# Mutating a minibinder against a Bacteroidales DUF4177 protein

The starting design is a 67-residue minibinder that sets a strand and a helix against the β-sheet of its target, a DUF4177 domain-containing protein from Bacteroidales.

Target: MRKALFILLVTFSICCFSQGSKYVYARAQWGDKSTCLFYLNDQNPKAKYAEKKDYVLKNDKGEVMHFKHTMEFVNYLANQGWELMQVADISLINFDSETHFYFRKPQSEFTREELDKIIRKE

Starting design: DDDDDEYIIKIKLRIFPPDGPKIIDSDDNYTVELLGNGYLKIKRKNKLDKDEIYDIVFDVIRYLMSN

Backbone model:
Amino acid sequence: MRKALFILLVTFSICCFSQGSKYVYARAQWGDKSTCLFYLNDQNPKAKYAEKKDYVLKNDKGEVMHFKHTMEFVNYLANQGWELMQVADISLINFDSETHFYFRKPQSEFTREELDKIIRKE
Amino acid sequence: DDDDDEYIIKIKLRIFPPDGPKIIDSDDNYTVELLGNGYLKIKRKNKLDKDEIYDIVFDVIRYLMSN
Repeated sequence: MRKALFILLVTFSICCFSQGSKYVYARAQWGDKSTCLFYLNDQNPKAKYAEKKDYVLKNDKGEVMHFKHTMEFVNYLANQGWELMQVADISLINFDSETHFYFRKPQSEFTREELDKIIRKE
Repeated sequence: DDDDDEYIIKIKLRIFPPDGPKIIDSDDNYTVELLGNGYLKIKRKNKLDKDEIYDIVFDVIRYLMSN
């Protein structure tokens, strides 16, 4: 049955694509004093309760990082396996413009324990 | 469509600008429009705080970059 074979092939492709395309998404922006704010997990609803200092990018030793220009923190994140997806300049009527940098990283590059902390349902 | 409570956010996309102008609607309460010059415009009837705006922008960017 050619129609049954076609349906099976389409179903298989969808399943494989879904497994191979899952990502963690992140946003980076300038923080105070040459720091970078890094917001991991686009499902975190707690931004209104958190201070900017809680999102300052730190190295593997837990030390706050400082950058001379944008490309330094972009390159640092790229070397950590983050893919830069988009750069957006956001202009709000009552605020200065901000530049946000959007990254993604395959979920396969995280341990289960890391993913459990990052990803929430809904 | 009244303008008295309209809040407009313009976002310039710098990498691989999306295809030409079209309207993307991501919620009952706001309109998202891709402009043909690399701008994303979000229009909403009610004022949003900063964090809500950032969340909407992030969701839109993720949608655009996923498909």

The binder's first strand and the following loop pair with a target strand, backbone to backbone: K12 with target D89, and R14 with target V87. Alongside, I11, L13 and I15 pack against the target between L84 and I90. The helix lies across the sheet, with F58 on target Y25, A26, R27 and Y102. All structures and outcomes here come from prediction, not experiment. Residues belong to the binder unless assigned to the target, and each variant is built on the incumbent, the best design so far.

## Y54D + M65Y

In the helix, Y54 hydrogen-bonds to target E98 and packs against it and H100, while M65 rests on target M85. The variant is predicted to bind better and becomes the incumbent. In a shifted pose, Y65 lies against target M85 and Q86 and hydrogen-bonds to both, while its backbone bonds to target R104. D54 still touches target H100, but sits near the like charge of target E98. Tyrosine's ring and hydroxyl seem the likelier source of the gain, though neither mutation is tested alone.

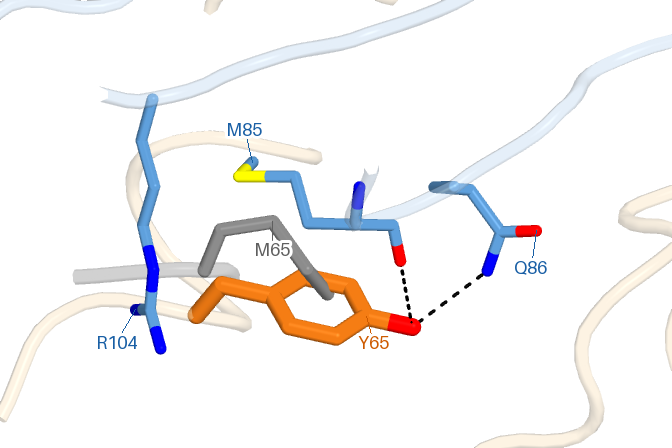
M65Y beside target M85, Q86 and R104, with the old binder overlaid on the new pose, the old side chain gray, the new one orange and target residues blue. Dashes in these pictures mark polar contacts in a single prediction; the text follows the consensus of the predictions, so the two can differ.

## D55A

Helix residue D55 only grazes target R27. Predicted binding is about the same with alanine, so the incumbent stays. A55 has no stable contact, suggesting that the aspartate contributes little.

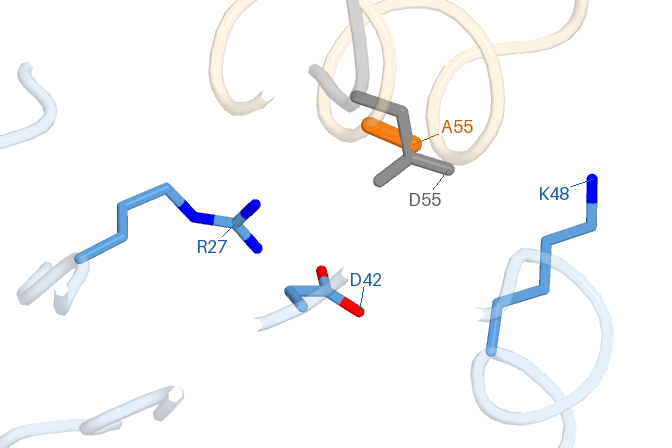
D55A with target R27, D42 and K48.

## I15A + D28P + D54S

Loop residue I15 meets target Q86 through both side chain and backbone, D28 lies in a loop off the interface, and D54 touches target H100. The combination is predicted to bind worse. The pose moves, A15 keeps the backbone bond and touches target V87, and S54 only skims the sheet. Smaller side chains probably give up useful packing, although the proline could also matter.

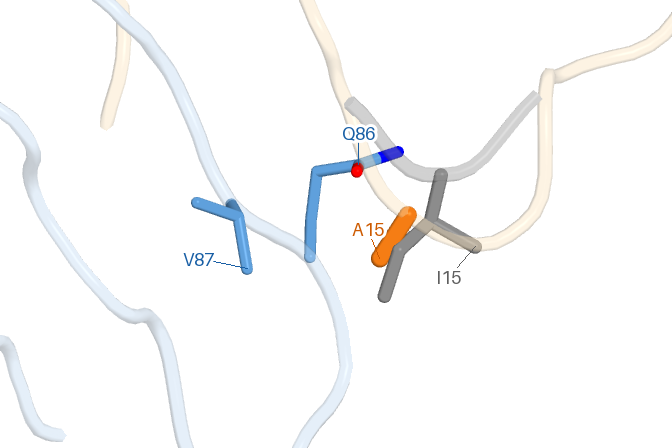
I15A near target Q86 and V87, with the old binder overlaid on the new pose.

## K50R + Y65W

On the helix, K50 lies against target L92 and forms a salt bridge with target E98; Y65 hydrogen-bonds to target Q86 and the M85 backbone. Predicted binding gets worse. R50 loses the bridge, and W65 stays on target M85 without those hydrogen bonds. A larger ring may be no substitute for the hydroxyl, but either mutation could be responsible.

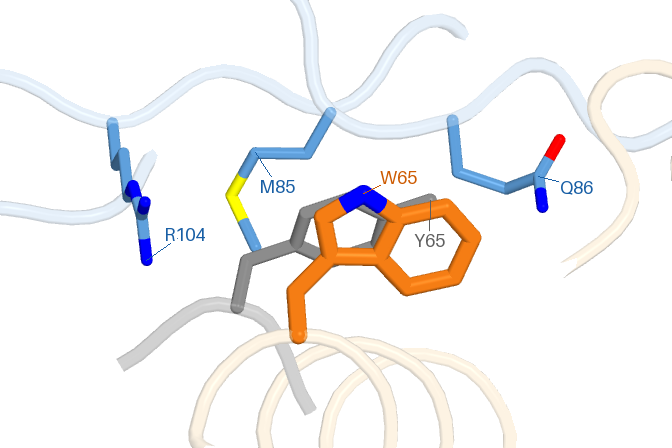
Y65W with target M85, Q86 and R104.

## Y65R + N67K

Y65 sits against target M85 and Q86, while terminal N67 brushes target Y23. This pair is expected to bind worse. R65 gains a salt bridge to target E83, but loses tyrosine's hydrogen bonds and brings positive charge near target R104. Those costs plausibly outweigh both the bridge and new helix bonds to target N41 and N44.

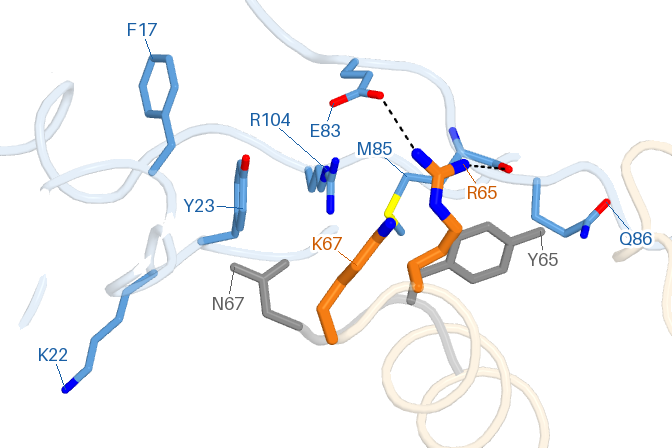
Y65R + N67K amid target residues including Y23, E83, M85, Q86 and R104.

## I11S + I15L

I11, in the first strand, rests on target I90, and I15 on target Q86. The variant is predicted to bind far worse. The binder shifts, S11 makes only glancing contacts, L15 has none that persist, and the backbone pairing of K12 and R14 is lost. Nonpolar packing at either end may be what holds this segment in place.

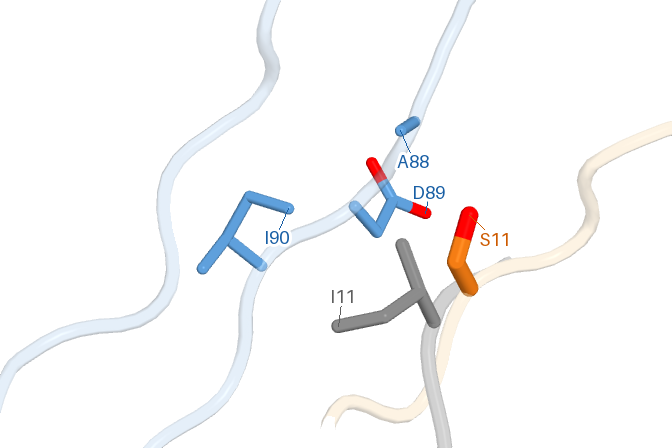
I11S with target A88, D89 and I90.

## R14Y + S66F + N67E

Beyond its backbone pairing, R14 makes a salt bridge with target D89 and a hydrogen bond to target T99. At the chain's end, S66 and N67 lightly touch target F17, Y23 and Y25. Modelled binding is worse. In an altered pose, Y14 keeps the pairing but trades the bridge for a hydrogen bond, and Y65 loses its bond to the target M85 backbone. New packing of F66 against target Y25 apparently does not compensate.

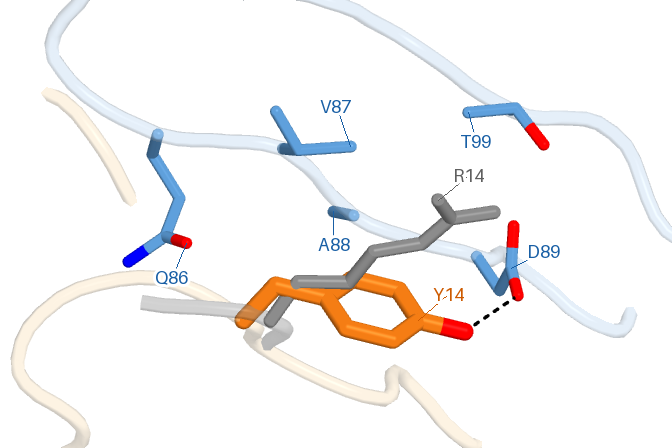
R14Y with target Q86, V87, A88, D89 and T99.

## D27N

D27, in the second strand, has no lasting contact with the target. With asparagine the design is predicted to bind better, and the mutation joins the incumbent. N27 makes no stable contact either. It removes a negative charge from an acidic stretch, but the contacts do not explain the gain.

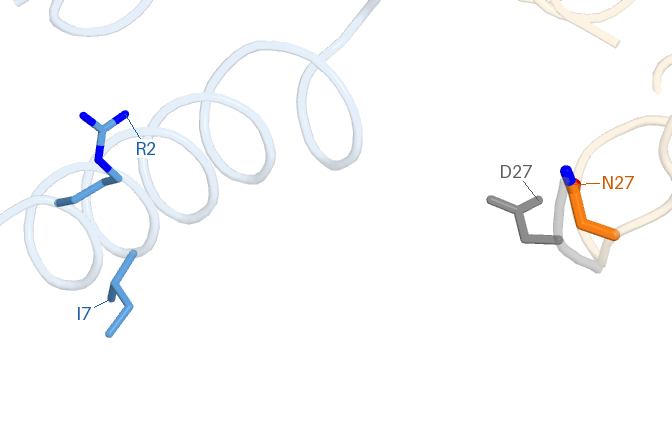
D27N with target R2 and I7.

## I15F + D55R

I15 packs against target Q86, while D55 grazes target R27 and K46. Predicted binding is better, and both mutations carry forward. F15 spreads across target L84, M85, Q86 and V87 with its backbone bond intact, and R55 reaches target P45. The flat ring probably covers this strand more fully than isoleucine, though arginine may share the credit.

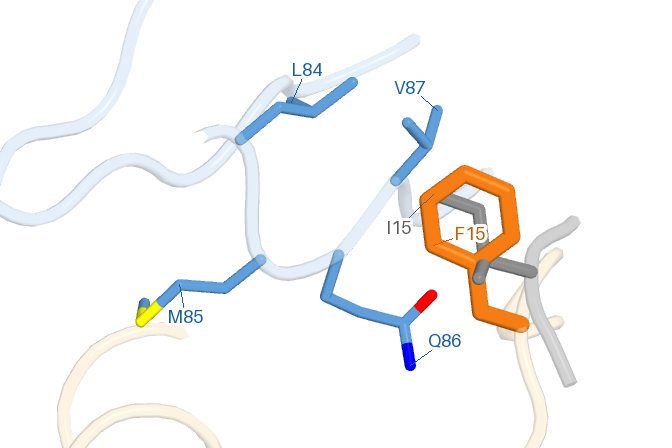
I15F with target L84, M85, Q86 and V87.

## I9P + K10M

In the first strand, I9 leans on target L92 and K10 has no regular partner. The variant is computed to bind worse. P9 still touches target L92, and M10 adds a backbone bond with target S91, but R55 leaves target P45. Proline lacks an amide hydrogen and fits poorly within strands, which may account for the loss.

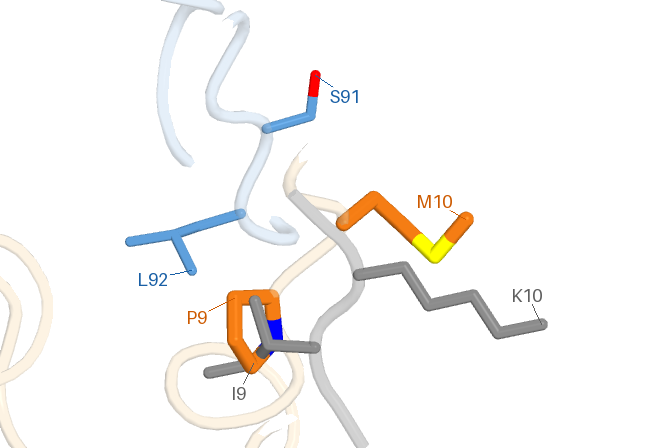
I9P + K10M with target S91 and L92.

## F15W + K50S

F15 covers target L84 through V87; K50 lies along target L92 and F95 and pairs with target E98. Together the mutations are predicted to make binding far worse. W15 keeps its backbone bond but packs only against target L84, S50 loses contact, and L13 comes off target A88. Tryptophan may be too bulky and serine too short, weakening both ends of the interface.

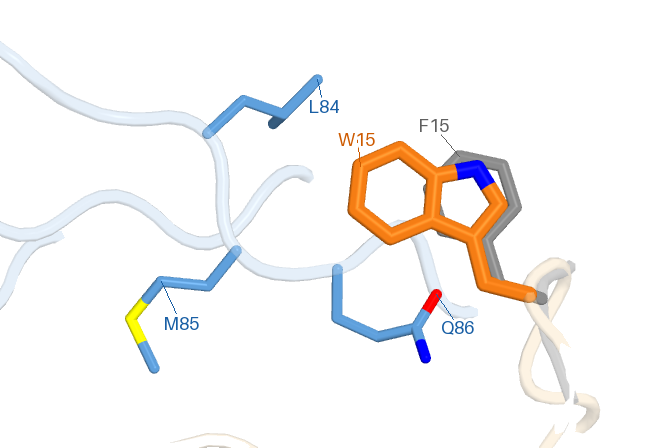
F15W near target L84, M85 and Q86, with the old binder overlaid on the new pose.

## P17N + D19E + D25E

Loop residue P17 just reaches target Q86, whereas nearby D19 and second-strand D25 have no stable contacts. The prediction is for worse binding. None of the new side chains engages the target, and D54 moves from target H100 to R27. Losing proline might loosen the loop, but the contacts give no clear cause.

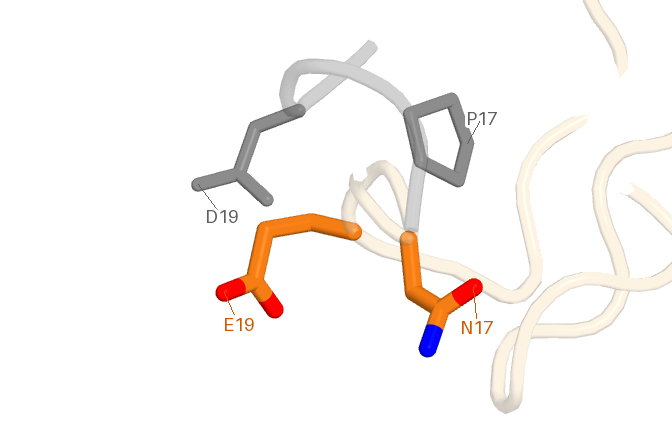
P17N + D19E, with the old binder overlaid on the new pose and no target residue near enough to draw.

## I11M + K12F + D54I

I11 touches target I90, the K12 backbone pairs with target D89, and D54 meets target H100. This variant is expected to bind far worse. The strand slips by two residues: K10 now pairs with target D89 and F12 with target V87, while M11 moves to target Q86. I54 lies against target R27 and H100. The changed register probably does the damage, though it cannot be traced to one mutation.

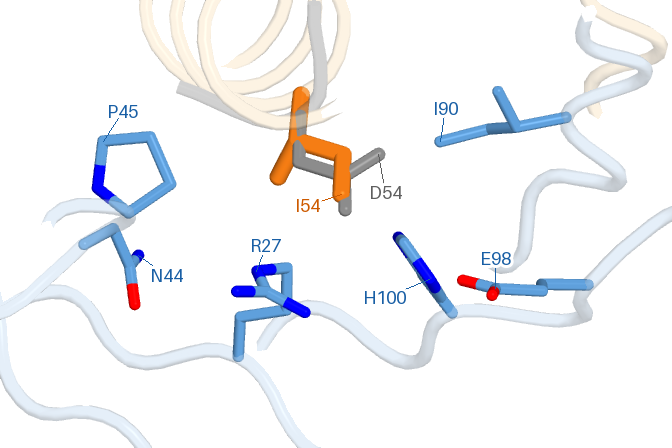
D54I among target R27, N44, P45, I90, E98 and H100.

## L13M + F58L

Strand residue L13 sits on target Q86 and A88, and helix residue F58 nestles among target Y25, A26, R27, N41 and Y102. Predicted binding is far worse. The pose shifts, leaving M13 with only target Q86 and L58 with only target Y102. Both replacements are hydrophobic, so shape seems to matter here, and leucine probably cannot fill the ring's space.

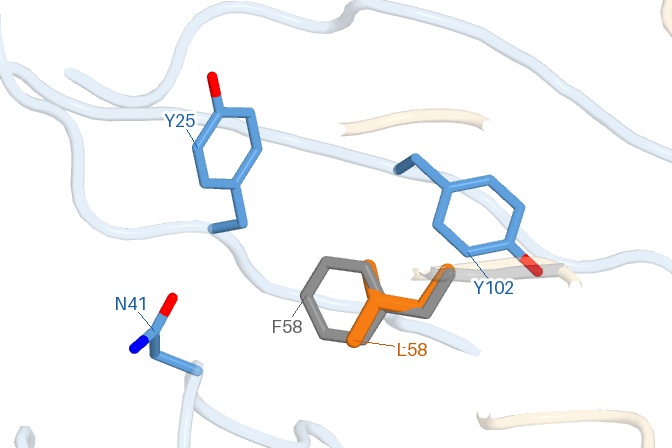
F58L near target Y25, N41 and Y102, with the old binder overlaid on the new pose.

## I9P

I9, which packs against target L92, now changes alone. The design is predicted to bind worse. P9 keeps that contact, and the backbone bond to target S91 appears even with K10 unchanged. Proline is therefore enough to cause a loss, presumably through strand geometry, since no contact loss explains it.

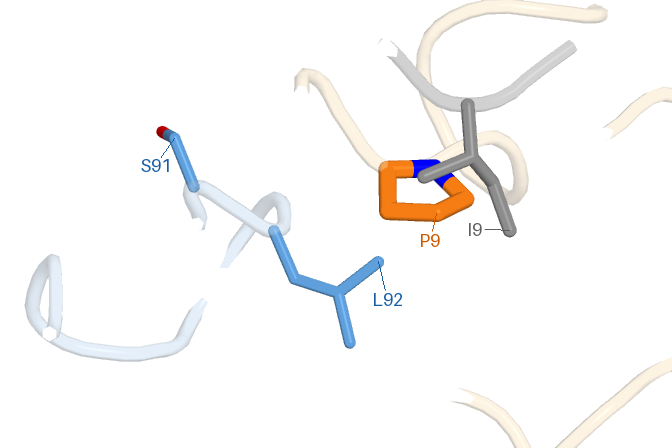
I9P with target S91 and L92.

## I11M + K50R

I11 contacts target I90, and K50 contacts target L92, F95 and E98. Modelled binding is far worse. M11 moves to target A88, while R50 keeps the salt bridge but loses target F95. The bridge alone is evidently not enough. The fit may depend on a β-branched residue against target I90, on lysine's slimmer tip, or on both.

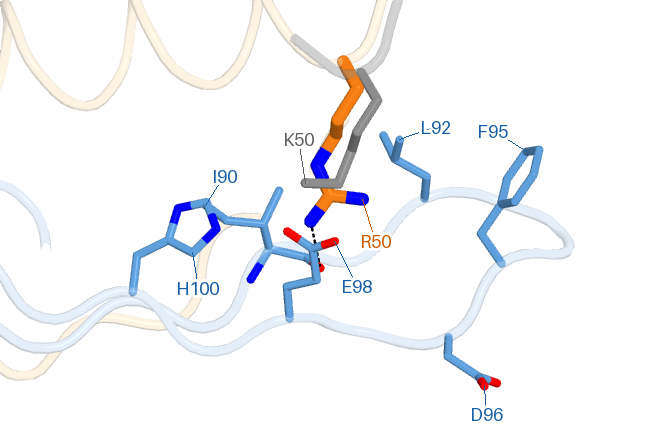
K50R with target I90, L92, F95, D96, E98 and H100.

## I24L + N37G + R62V

I24 in the second strand and N37 in a loop lie off the interface. Helix residue R62 rests on target Y25 and forms a salt bridge with target D42. The variant is predicted to bind better and becomes the incumbent. V62 gives up the bridge and packs against target Y25 and N41, while F58 gains target L40. D59 exchanges its closeness to acidic target D42 for a hydrogen bond to target N41, though Y65 loses its bond to target R104. Compact valine may let the helix settle more snugly, but the other mutations could contribute.

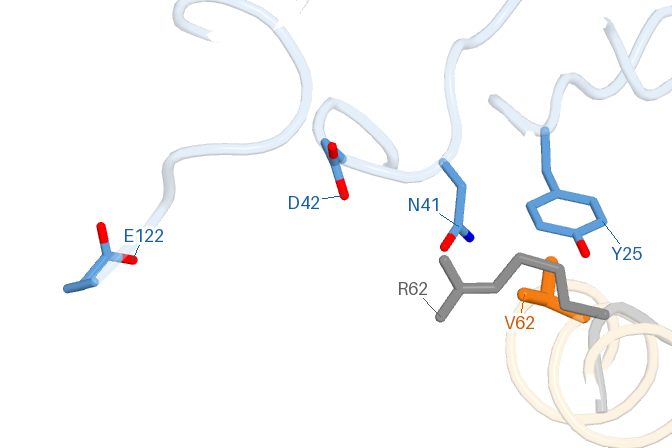
R62V with target Y25, N41, D42 and E122.

## Y54D + M65Y + D27N + I15F + D55R + I24L + N37G + R62V

This incumbent is the best design overall. It is predicted to bind far better than the start, with a confidently modelled interface.

Final design: DDDDDEYIIKIKLRFFPPDGPKILDSNDNYTVELLGGGYLKIKRKNKLDKDEIDRIVFDVIVYLYSN

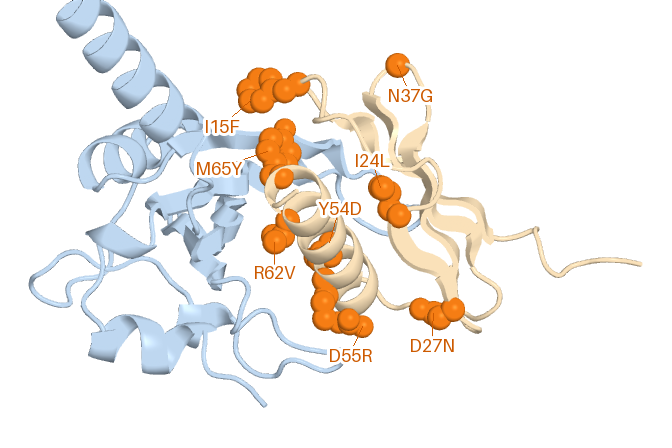
The final complex, with the target pale blue, the binder pale orange and side chains that differ from the start as orange spheres.

## What this target wants from a binder

The predictions favor a strand held in register, with K12 and R14 paired to the backbone of target D89 and V87. Around that pairing they favor branched nonpolar side chains at I9, I11 and L13, arginine at 14 facing target D89, and phenylalanine at 15 across target L84 to V87.

On the helix, they favor lysine at 50 between target L92, F95 and E98, phenylalanine at 58 against target Y25 and Y102, compact valine at 62, and tyrosine at 65 to pack and hydrogen-bond at target M85 and Q86. I53 and I61 also pack against the target but are never varied.

The predictions argue against proline at 9 and against changes that shift the strand. Variants that replace I11 or K50, shrink F58, or put tryptophan at 15 or 65 also fare worse, although these lessons come from combined mutations. An added salt bridge or backbone bond does not ensure better predicted binding, especially when existing packing is lost.